# Tuning a nanobody against a Methylomonas KTSC domain

The target was a KTSC domain-containing protein from Methylomonas, and the sequence used may represent just one domain of it. The binding site combined helical surface with neighbouring loops, including the chain's C-terminal tail.

Target sequence: MQMQAVKSSTIEVVGYDKDSRKMRVAFKDRPVQEFCHVPEQLFSDFLKARSKNRFYKRHLQNLFPC

The binder was a 121-residue nanobody that started as: QVQLVESGGGLVQAGGSLRLSCAASGRTSSIKVYGWFRQAPGKEREFVAVVTVIGGYPDYAHSVKGRFTISRDNAKNTVYLQMNSLKPEDTAVYYCAVNARLSSYTSYRYWGQGTQVTVSS

Co-folded model of the target and the binder:
Amino acid sequence: MQMQAVKSSTIEVVGYDKDSRKMRVAFKDRPVQEFCHVPEQLFSDFLKARSKNRFYKRHLQNLFPC
Amino acid sequence: QVQLVESGGGLVQAGGSLRLSCAASGRTSSIKVYGWFRQAPGKEREFVAVVTVIGGYPDYAHSVKGRFTISRDNAKNTVYLQMNSLKPEDTAVYYCAVNARLSSYTSYRYWGQGTQVTVSS
Repeated sequence: MQMQAVKSSTIEVVGYDKDSRKMRVAFKDRPVQEFCHVPEQLFSDFLKARSKNRFYKRHLQNLFPC
Repeated sequence: QVQLVESGGGLVQAGGSLRLSCAASGRTSSIKVYGWFRQAPGKEREFVAVVTVIGGYPDYAHSVKGRFTISRDNAKNTVYLQMNSLKPEDTAVYYCAVNARLSSYTSYRYWGQGTQVTVSS
């Protein structure tokens, strides 16, 4: 999947694959996290969020296991 | 602390419809994601559909997209799976599963006991 840089104090790059519905979040200070069955619109809204870290904690963290 | 009870399974002819329900009880305010999974005999459990509590984002396995619709009743802590245009290959035990912010990240935290769906040709 293609990874893109984002503006965040904690998140460096993110990626999403529409076909597999997988999302990856690469943190500046932690291992890469992978998420499965992630709705495409949820990823789109993550990219629009003012605080990517707050969005991550609210909508993604520990919610989409593989 | 979350209990899930599936209902609505049964025997149906190909082309028919069924509506599955999953009622959640216990610490339901902590639930953030509802999912449906299914397992046919001799196969691995596979993803069917998901919906988020915050934002209401739905998603579907490619094999059911356009035929199945996941929905949720906020007041009843219940998620539904409307299954239309059913095919023999949809035959499986269907499981409801949820995740909550409180659980560790390994798998969906809470699972129902499953409801059998059988589609005859």

All structures and outcomes here were computed, so experiments might tell a different story. Residues are numbered sequentially along each chain, without an antibody numbering scheme. In each round, a script made substitutions in the parent sequence, meaning the best design so far. They fell in the nanobody's three binding loops, CDR1, CDR2 and CDR3.

Round 1. V50E and D59Q changed CDR2. The binder's Val50 had grazed the target's His37, Pro39 and Phe64, while Asp59 lay against target Pro39 and formed a salt bridge with target Arg21. I'd call the pair a heavy loser for predicted binding. The variant could not be placed confidently on the target. Losing the salt bridge or putting a charge beside nonpolar residues could each have been responsible.

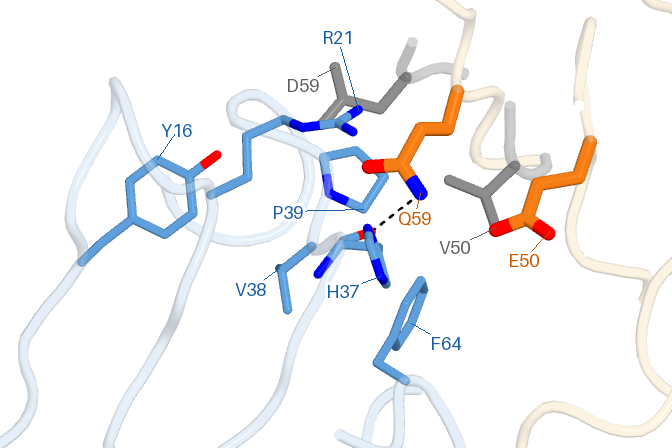
V50E and D59Q near target Arg21, His37, Pro39 and Phe64, with old side chains in gray, new ones in orange and target residues in blue. The close-ups each come from a single predicted structure, whose polar contacts are dashed; the text follows the consensus of the predictions, so the two can differ.

Round 2. R101E and S103L changed CDR3, where Arg101 had hydrogen-bonded to the backbone of target Arg58 and Ser103 had brushed target Asn62. After these substitutions, the binder showed a loss in predicted affinity relative to the parent sequence. No reliable bound structure emerged. Reversing a charge near the target's Lys57 and Arg58 was the more dramatic change, but its effect could not be separated from the leucine's.

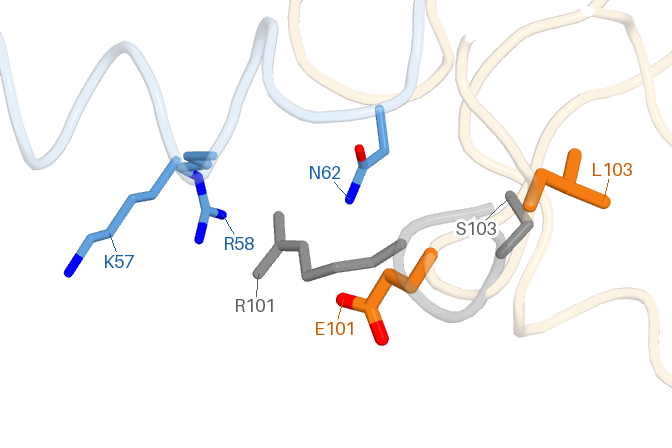
R101E and S103L with target Lys57, Arg58 and Asn62.

Round 3. V33A shortened a CDR1 side chain that had rested on target Leu63, and R101K replaced the arginine bonded to the backbone of target Arg58. Against the parent sequence, the variant was predicted to bind much more weakly. Its position on the target was uncertain. Alanine may have left a gap in the hydrophobic packing, though it was not tested alone.

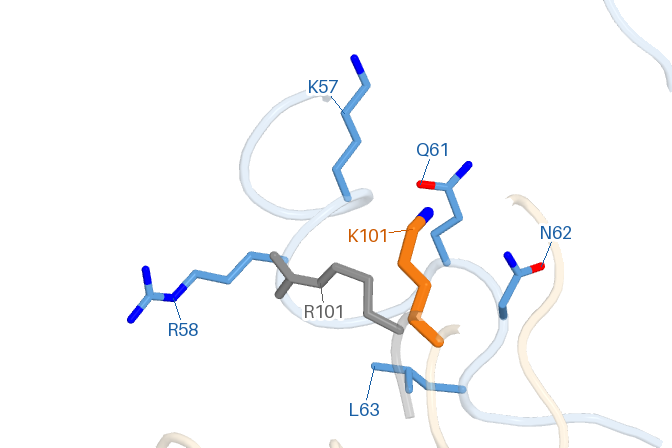
R101K, laid onto the earlier design's pose, near target Lys57, Arg58, Gln61 and Leu63.

Round 4. R101K came paired with S104D. The binder's Arg101 had its backbone bond to target Arg58, and Ser104 had no consistent partner. I'd call this pair a winner for predicted binding, and it became the parent sequence. Lys101 bonded to the backbone of target Lys57, while Asp104 stayed free. Elsewhere, binder Phe37 met target His37, binder Asp59 bonded to the backbone of target Glu40, and Asn99 replaced Tyr108 as the binder's contact with target Pro65. Lysine's acceptability here pointed toward V33A as the problem in round 3.

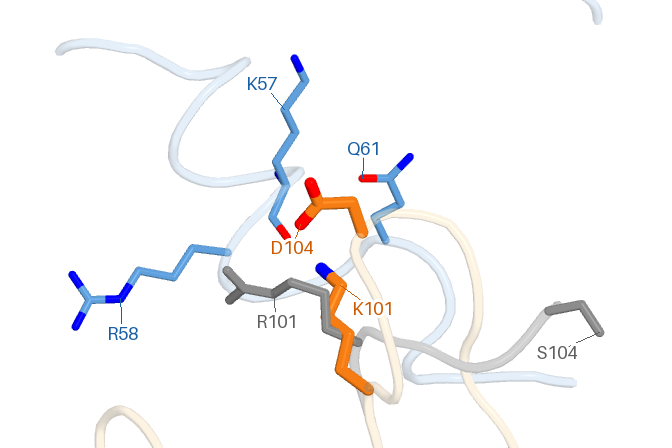
R101K and S104D with target Lys57, Arg58 and Gln61.

Round 5. K32R and K101R turned two binder lysines into arginines. Lys32, in CDR1, had leaned on target Leu63, and Lys101 had bonded to the backbone of target Lys57. Afterward, computed affinity was about level with the parent sequence, which was retained. Arg32 kept the Leu63 contact, but Arg101 held nothing steadily, and backbone bonds to target Glu40 and Asn62 disappeared. Either long, positive side chain seemed acceptable at these positions.

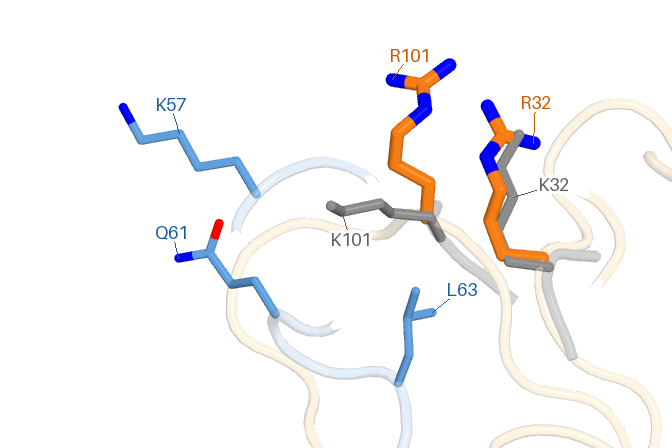
K32R and K101R beside target Lys57, Gln61 and Leu63.

Round 6. V33A and D59W replaced a valine that now sat on target Phe64 and the aspartate that engaged target Arg21, Pro39 and Glu40. Compared with the parent sequence, the variant was expected to bind far more weakly. It yielded no trustworthy complex. Tryptophan is bulky and cannot form a salt bridge, and alanine offers less nonpolar surface than valine, so both were plausible causes.

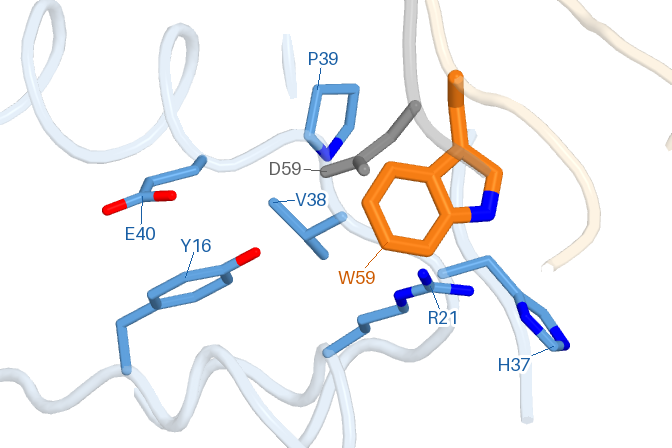
D59W among target Tyr16, Arg21, Pro39 and Glu40.

Round 7. K32R, I54L, P58I and S107A spanned all three loops. Binder Lys32 had touched target Leu63, Ile54 had rested on target Arg58 and His59, Pro58 had skimmed target Pro39, and Ser107 had bonded to the backbone of target Asn62. I'd call the set a predicted winner, and all four were carried forward. Arg32 stayed on Leu63, Leu54 kept only Arg58, Ile58 still skimmed Pro39, and Ala107 just reached target Pro65. The binder's Asn99 gained a backbone bond to target Leu63, and its Tyr108 returned to Pro65. With other contacts lost, the structure offered no clear explanation.

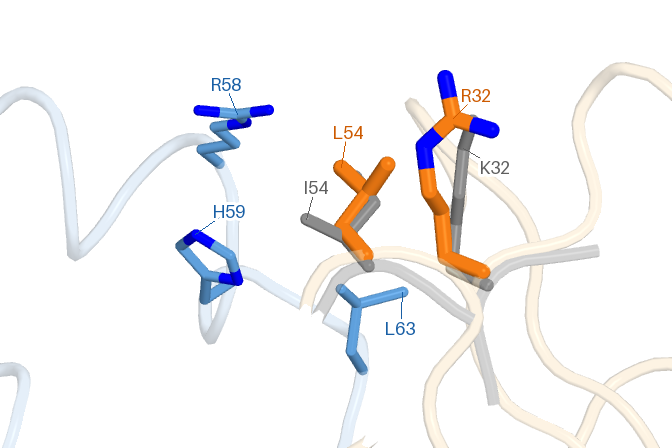
I54L and K32R with target Arg58, His59 and Leu63.

Round 8. R32L and Y57H altered CDR1 and CDR2. Binder Arg32 had contacted target Leu63, while Tyr57 had stretched across the target's Pro39, Gln41, Leu42 and Asp45, hydrogen-bonding to the last. After the pair, the binder showed a large loss in modelled affinity. Leu32 still touched Leu63, and His57 kept the hydrogen bond but no longer packed against Asp45. The smaller ring may have covered this helical patch less well, although removing the charge at position 32 could also have mattered.

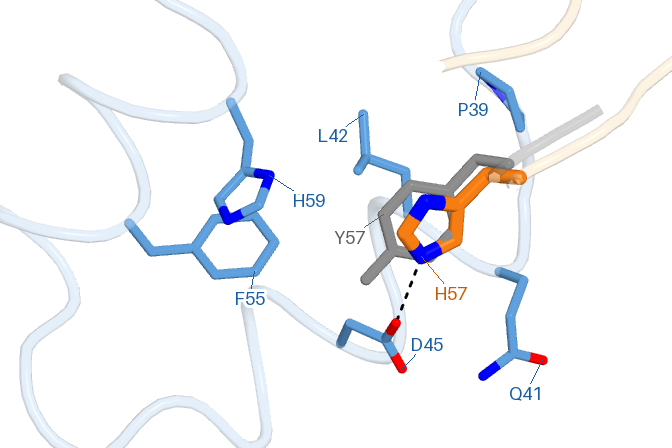
Y57H against target Pro39, Gln41, Leu42 and Asp45.

Round 9. R32K, L54D, D59Y and A100I came together. Binder Arg32 and, faintly, Ala100 had touched target Leu63, Leu54 had lain on target Arg58, and Asp59 had paired with target Arg21. This variant was predicted to bind far more weakly than the parent sequence. No convincing binding arrangement was found. The missing salt bridge was again a suspect, but four simultaneous changes left the cause open.

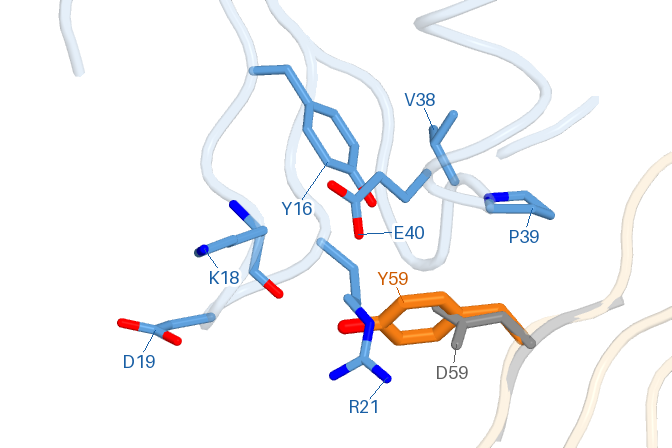
D59Y, laid onto the earlier design's pose, near target Tyr16, Arg21, Pro39 and Glu40.

Round 10. Y108E alone replaced a CDR3 tyrosine that had rested against target Pro65. I'd call it a winner for modelled binding, and it entered the parent sequence. Glu108 made no lasting contact itself. However, binder Phe37 regained target His37, and the binder's Ala107 and Tyr105 backbone engaged target Asn62, while Asn99 lost its bond to target Leu63. Removing the ring may have let the loop settle differently, and a negative charge may have suited this positively charged target.

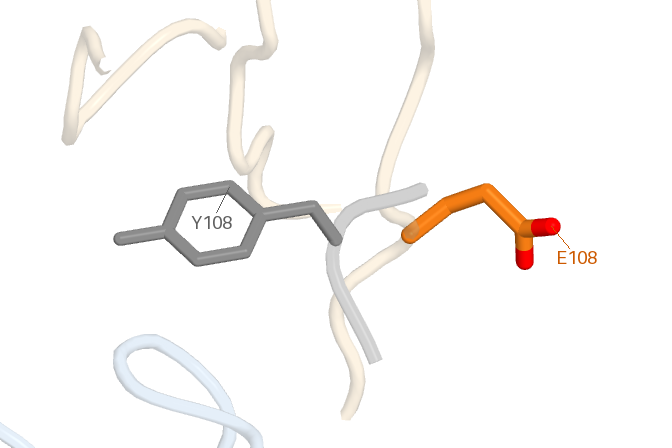
Y108E, with the old binder laid onto the new pose and no target residue close enough to draw.

Round 11. N99D and Y105S changed CDR3, where Asn99 had touched target Leu63 and Pro65, and the Tyr105 backbone had bonded to target Asn62. Afterward, the binder showed a gain in predicted affinity, and both substitutions were kept. Asp99 hydrogen-bonded to the backbone of target Phe64 and stayed on Pro65, while Ser105 only grazed Asn62. Binder Lys101 also gained a bond to the backbone of target Gln61. A carboxylate is a good acceptor for a backbone NH, which may have helped secure the target's tail, though the serine could have contributed too.

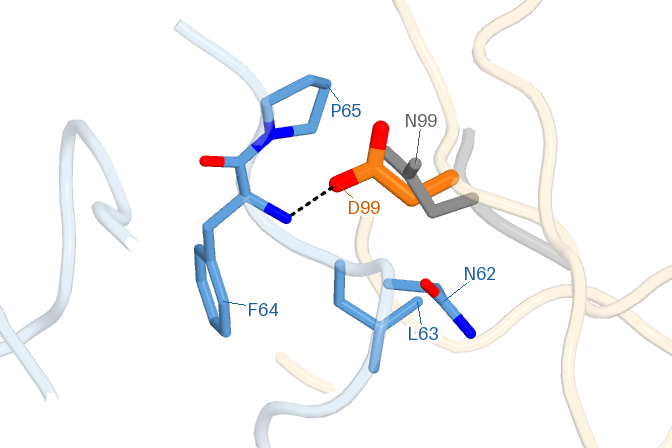
N99D beside target Asn62, Leu63, Phe64 and Pro65.

Round 12. The substitutions were Y57F, D59G, D99T and R109P. Binder Tyr57 had bonded to target Asp45, Asp59 to target Arg21 and Glu40, and Asp99 to target Phe64, while Arg109 had rested on target Pro65. Set against the parent sequence, the variant was computed to bind much more weakly. Phe57 kept the packing without the hydrogen bond, Gly59 scarcely reached target Pro39, Thr99 lay on target Leu63, and Pro109 lost contact. Stripping several polar interactions at once probably explained the drop.

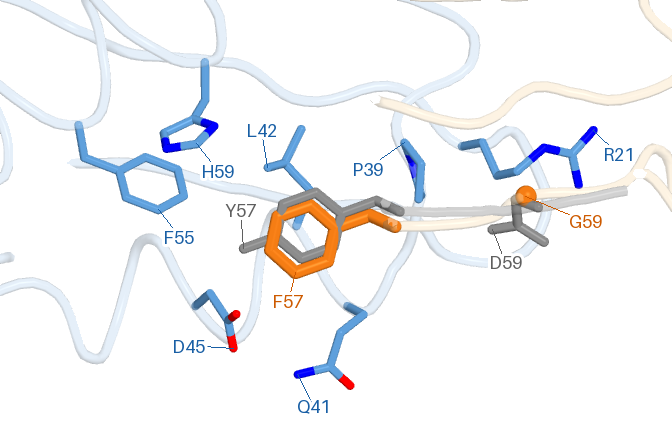
Y57F and D59G with target Arg21, Pro39, Leu42 and Asp45.

Round 13. A107Y enlarged a CDR3 residue that had nestled against target Asn62. I'd call it a loser for predicted binding. Tyr107 still touched Asn62, but binder Lys101 lost both its bond to target Gln61 and its contact with target Leu63. The large ring may have disturbed the way the rest of the loop sat.

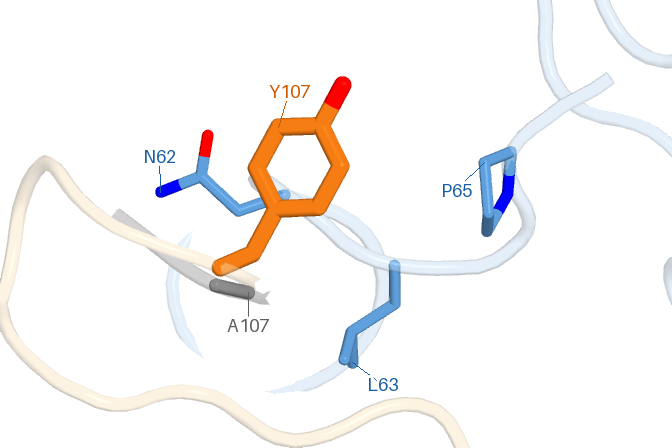
A107Y near target Asn62, Leu63 and Pro65.

Round 14. V33I, Y57W, I58H and D59Q changed CDR1 and CDR2. Binder Val33 had sat on target Leu63 and Phe64, Tyr57 had covered the patch around target Leu42, Ile58 had brushed target Pro39, and Asp59 had paired with target Arg21. With these changes, predicted affinity fell far below that of the parent sequence. The complex was too uncertain to read contacts from. Larger side chains may have crowded the interface, and glutamine lacked the charge for the salt bridge.

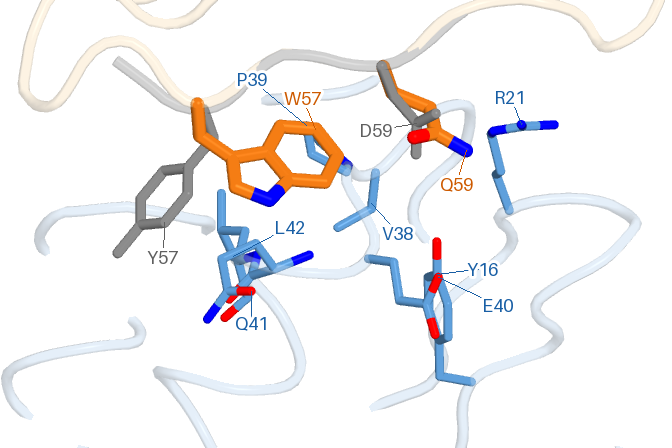
Y57W and D59Q, laid onto the earlier design's pose, near target Arg21, Pro39, Gln41 and Leu42.

Round 15. A107S restored the original serine where the binder's alanine had touched target Asn62. The variant and the parent sequence were predicted to bind about equally, so alanine stayed. Ser107 kept the contact and added a hydrogen bond to the Asn62 backbone. That bond may merely have repaid the cost of taking the hydroxyl out of water, suggesting that size mattered more than polarity here.

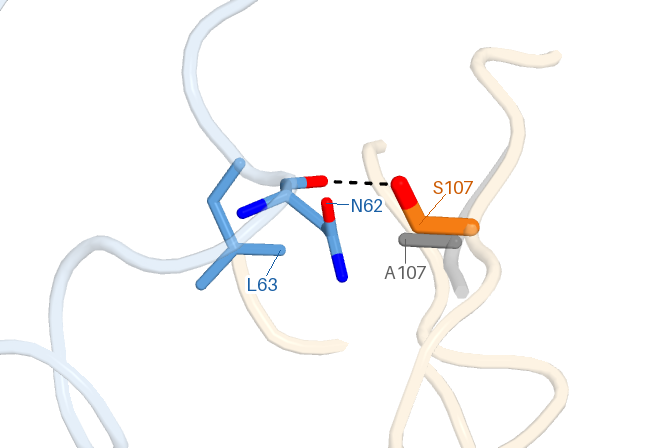
A107S beside target Asn62 and Leu63.

Round 16. K101S shortened the CDR3 lysine that had bonded to the backbone of target Gln61 and lain along target Leu63. I'd call it a loser for computed binding. Ser101 made no stable contact, although binder Leu54 picked up target His59. Because arginine had been tolerated in round 5 without steady contacts, the cost may have come from losing length or positive charge as much as any particular bond.

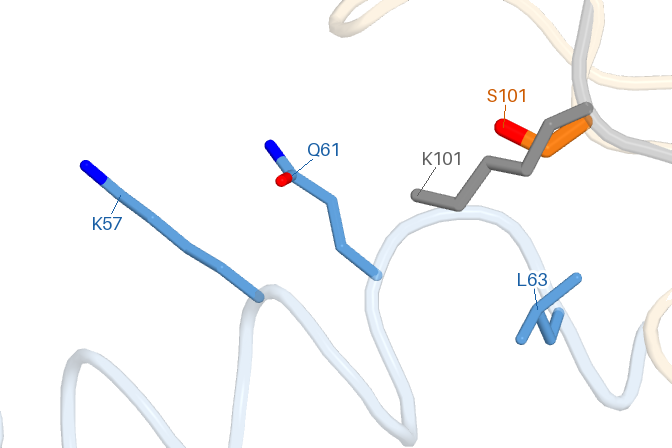
K101S with target Lys57, Gln61 and Leu63.

Round 17. D99M and R109M put two methionines into CDR3. Both old residues had touched target Pro65, and Asp99 had also bonded to the backbone of target Phe64. After the pair, the binder showed a loss in expected affinity relative to the parent sequence. Both methionines reached Pro65 and Met99 also met target Leu63, but the backbone bond vanished and binder Val33 lost its own Leu63 contact. Nonpolar bulk seemed a poor exchange for these charged side chains.

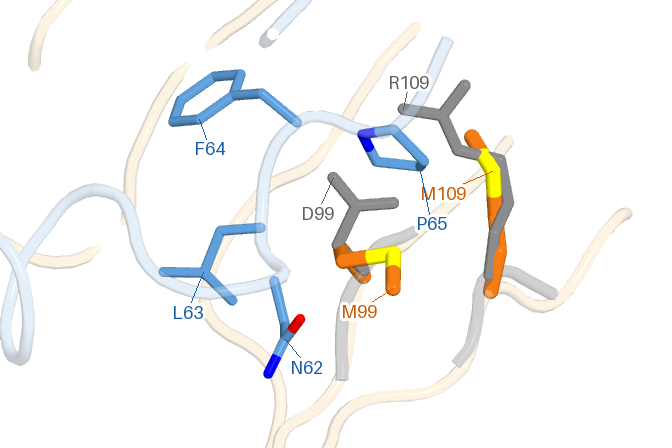
D99M and R109M with target Asn62, Leu63, Phe64 and Pro65.

The best design was the one from round 11, carrying K32R, I54L, P58I, N99D, R101K, S104D, Y105S, S107A and Y108E. It was predicted to bind far better than the starting nanobody, with a confidently modelled interface.

Final sequence: QVQLVESGGGLVQAGGSLRLSCAASGRTSSIRVYGWFRQAPGKEREFVAVVTVLGGYIDYAHSVKGRFTISRDNAKNTVYLQMNSLKPEDTAVYYCAVDAKLSDSTAERYWGQGTQVTVSS

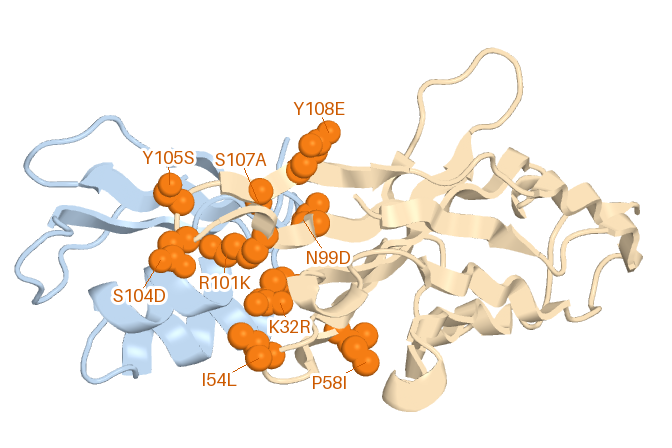
The whole final complex, with the target in pale blue, the binder in pale orange and side chains that differ from the start as orange spheres.

The predictions favored a binder that held two neighbouring regions of this target. At the first, binder Asp59 supplied a negative charge for target Arg21 and a bond to the Glu40 backbone. Binder Tyr57 laid its ring over target Pro39, Gln41 and Leu42 and offered its hydroxyl to Asp45. Every variant that replaced either binder residue fared far worse, although each carried other substitutions too. The framework's Phe37 and Phe47 added aromatic packing on target His37.

At the second region, the target's tail, the predictions favored compact hydrophobic packing combined with backbone hydrogen bonds. In the binder, that meant valine at 33 against target Leu63 and Phe64, aspartate at 99 for the Phe64 backbone, a long positive side chain at 101, and alanine or serine at 107 beside target Asn62. Glutamate was preferred to tyrosine at 108 despite making no steady contact. Single substitutions argued against a bulky ring at 107 or a short serine at 101, while combined ones cautioned against shrinking Val33 or giving up Tyr57, Asp59 or Asp99.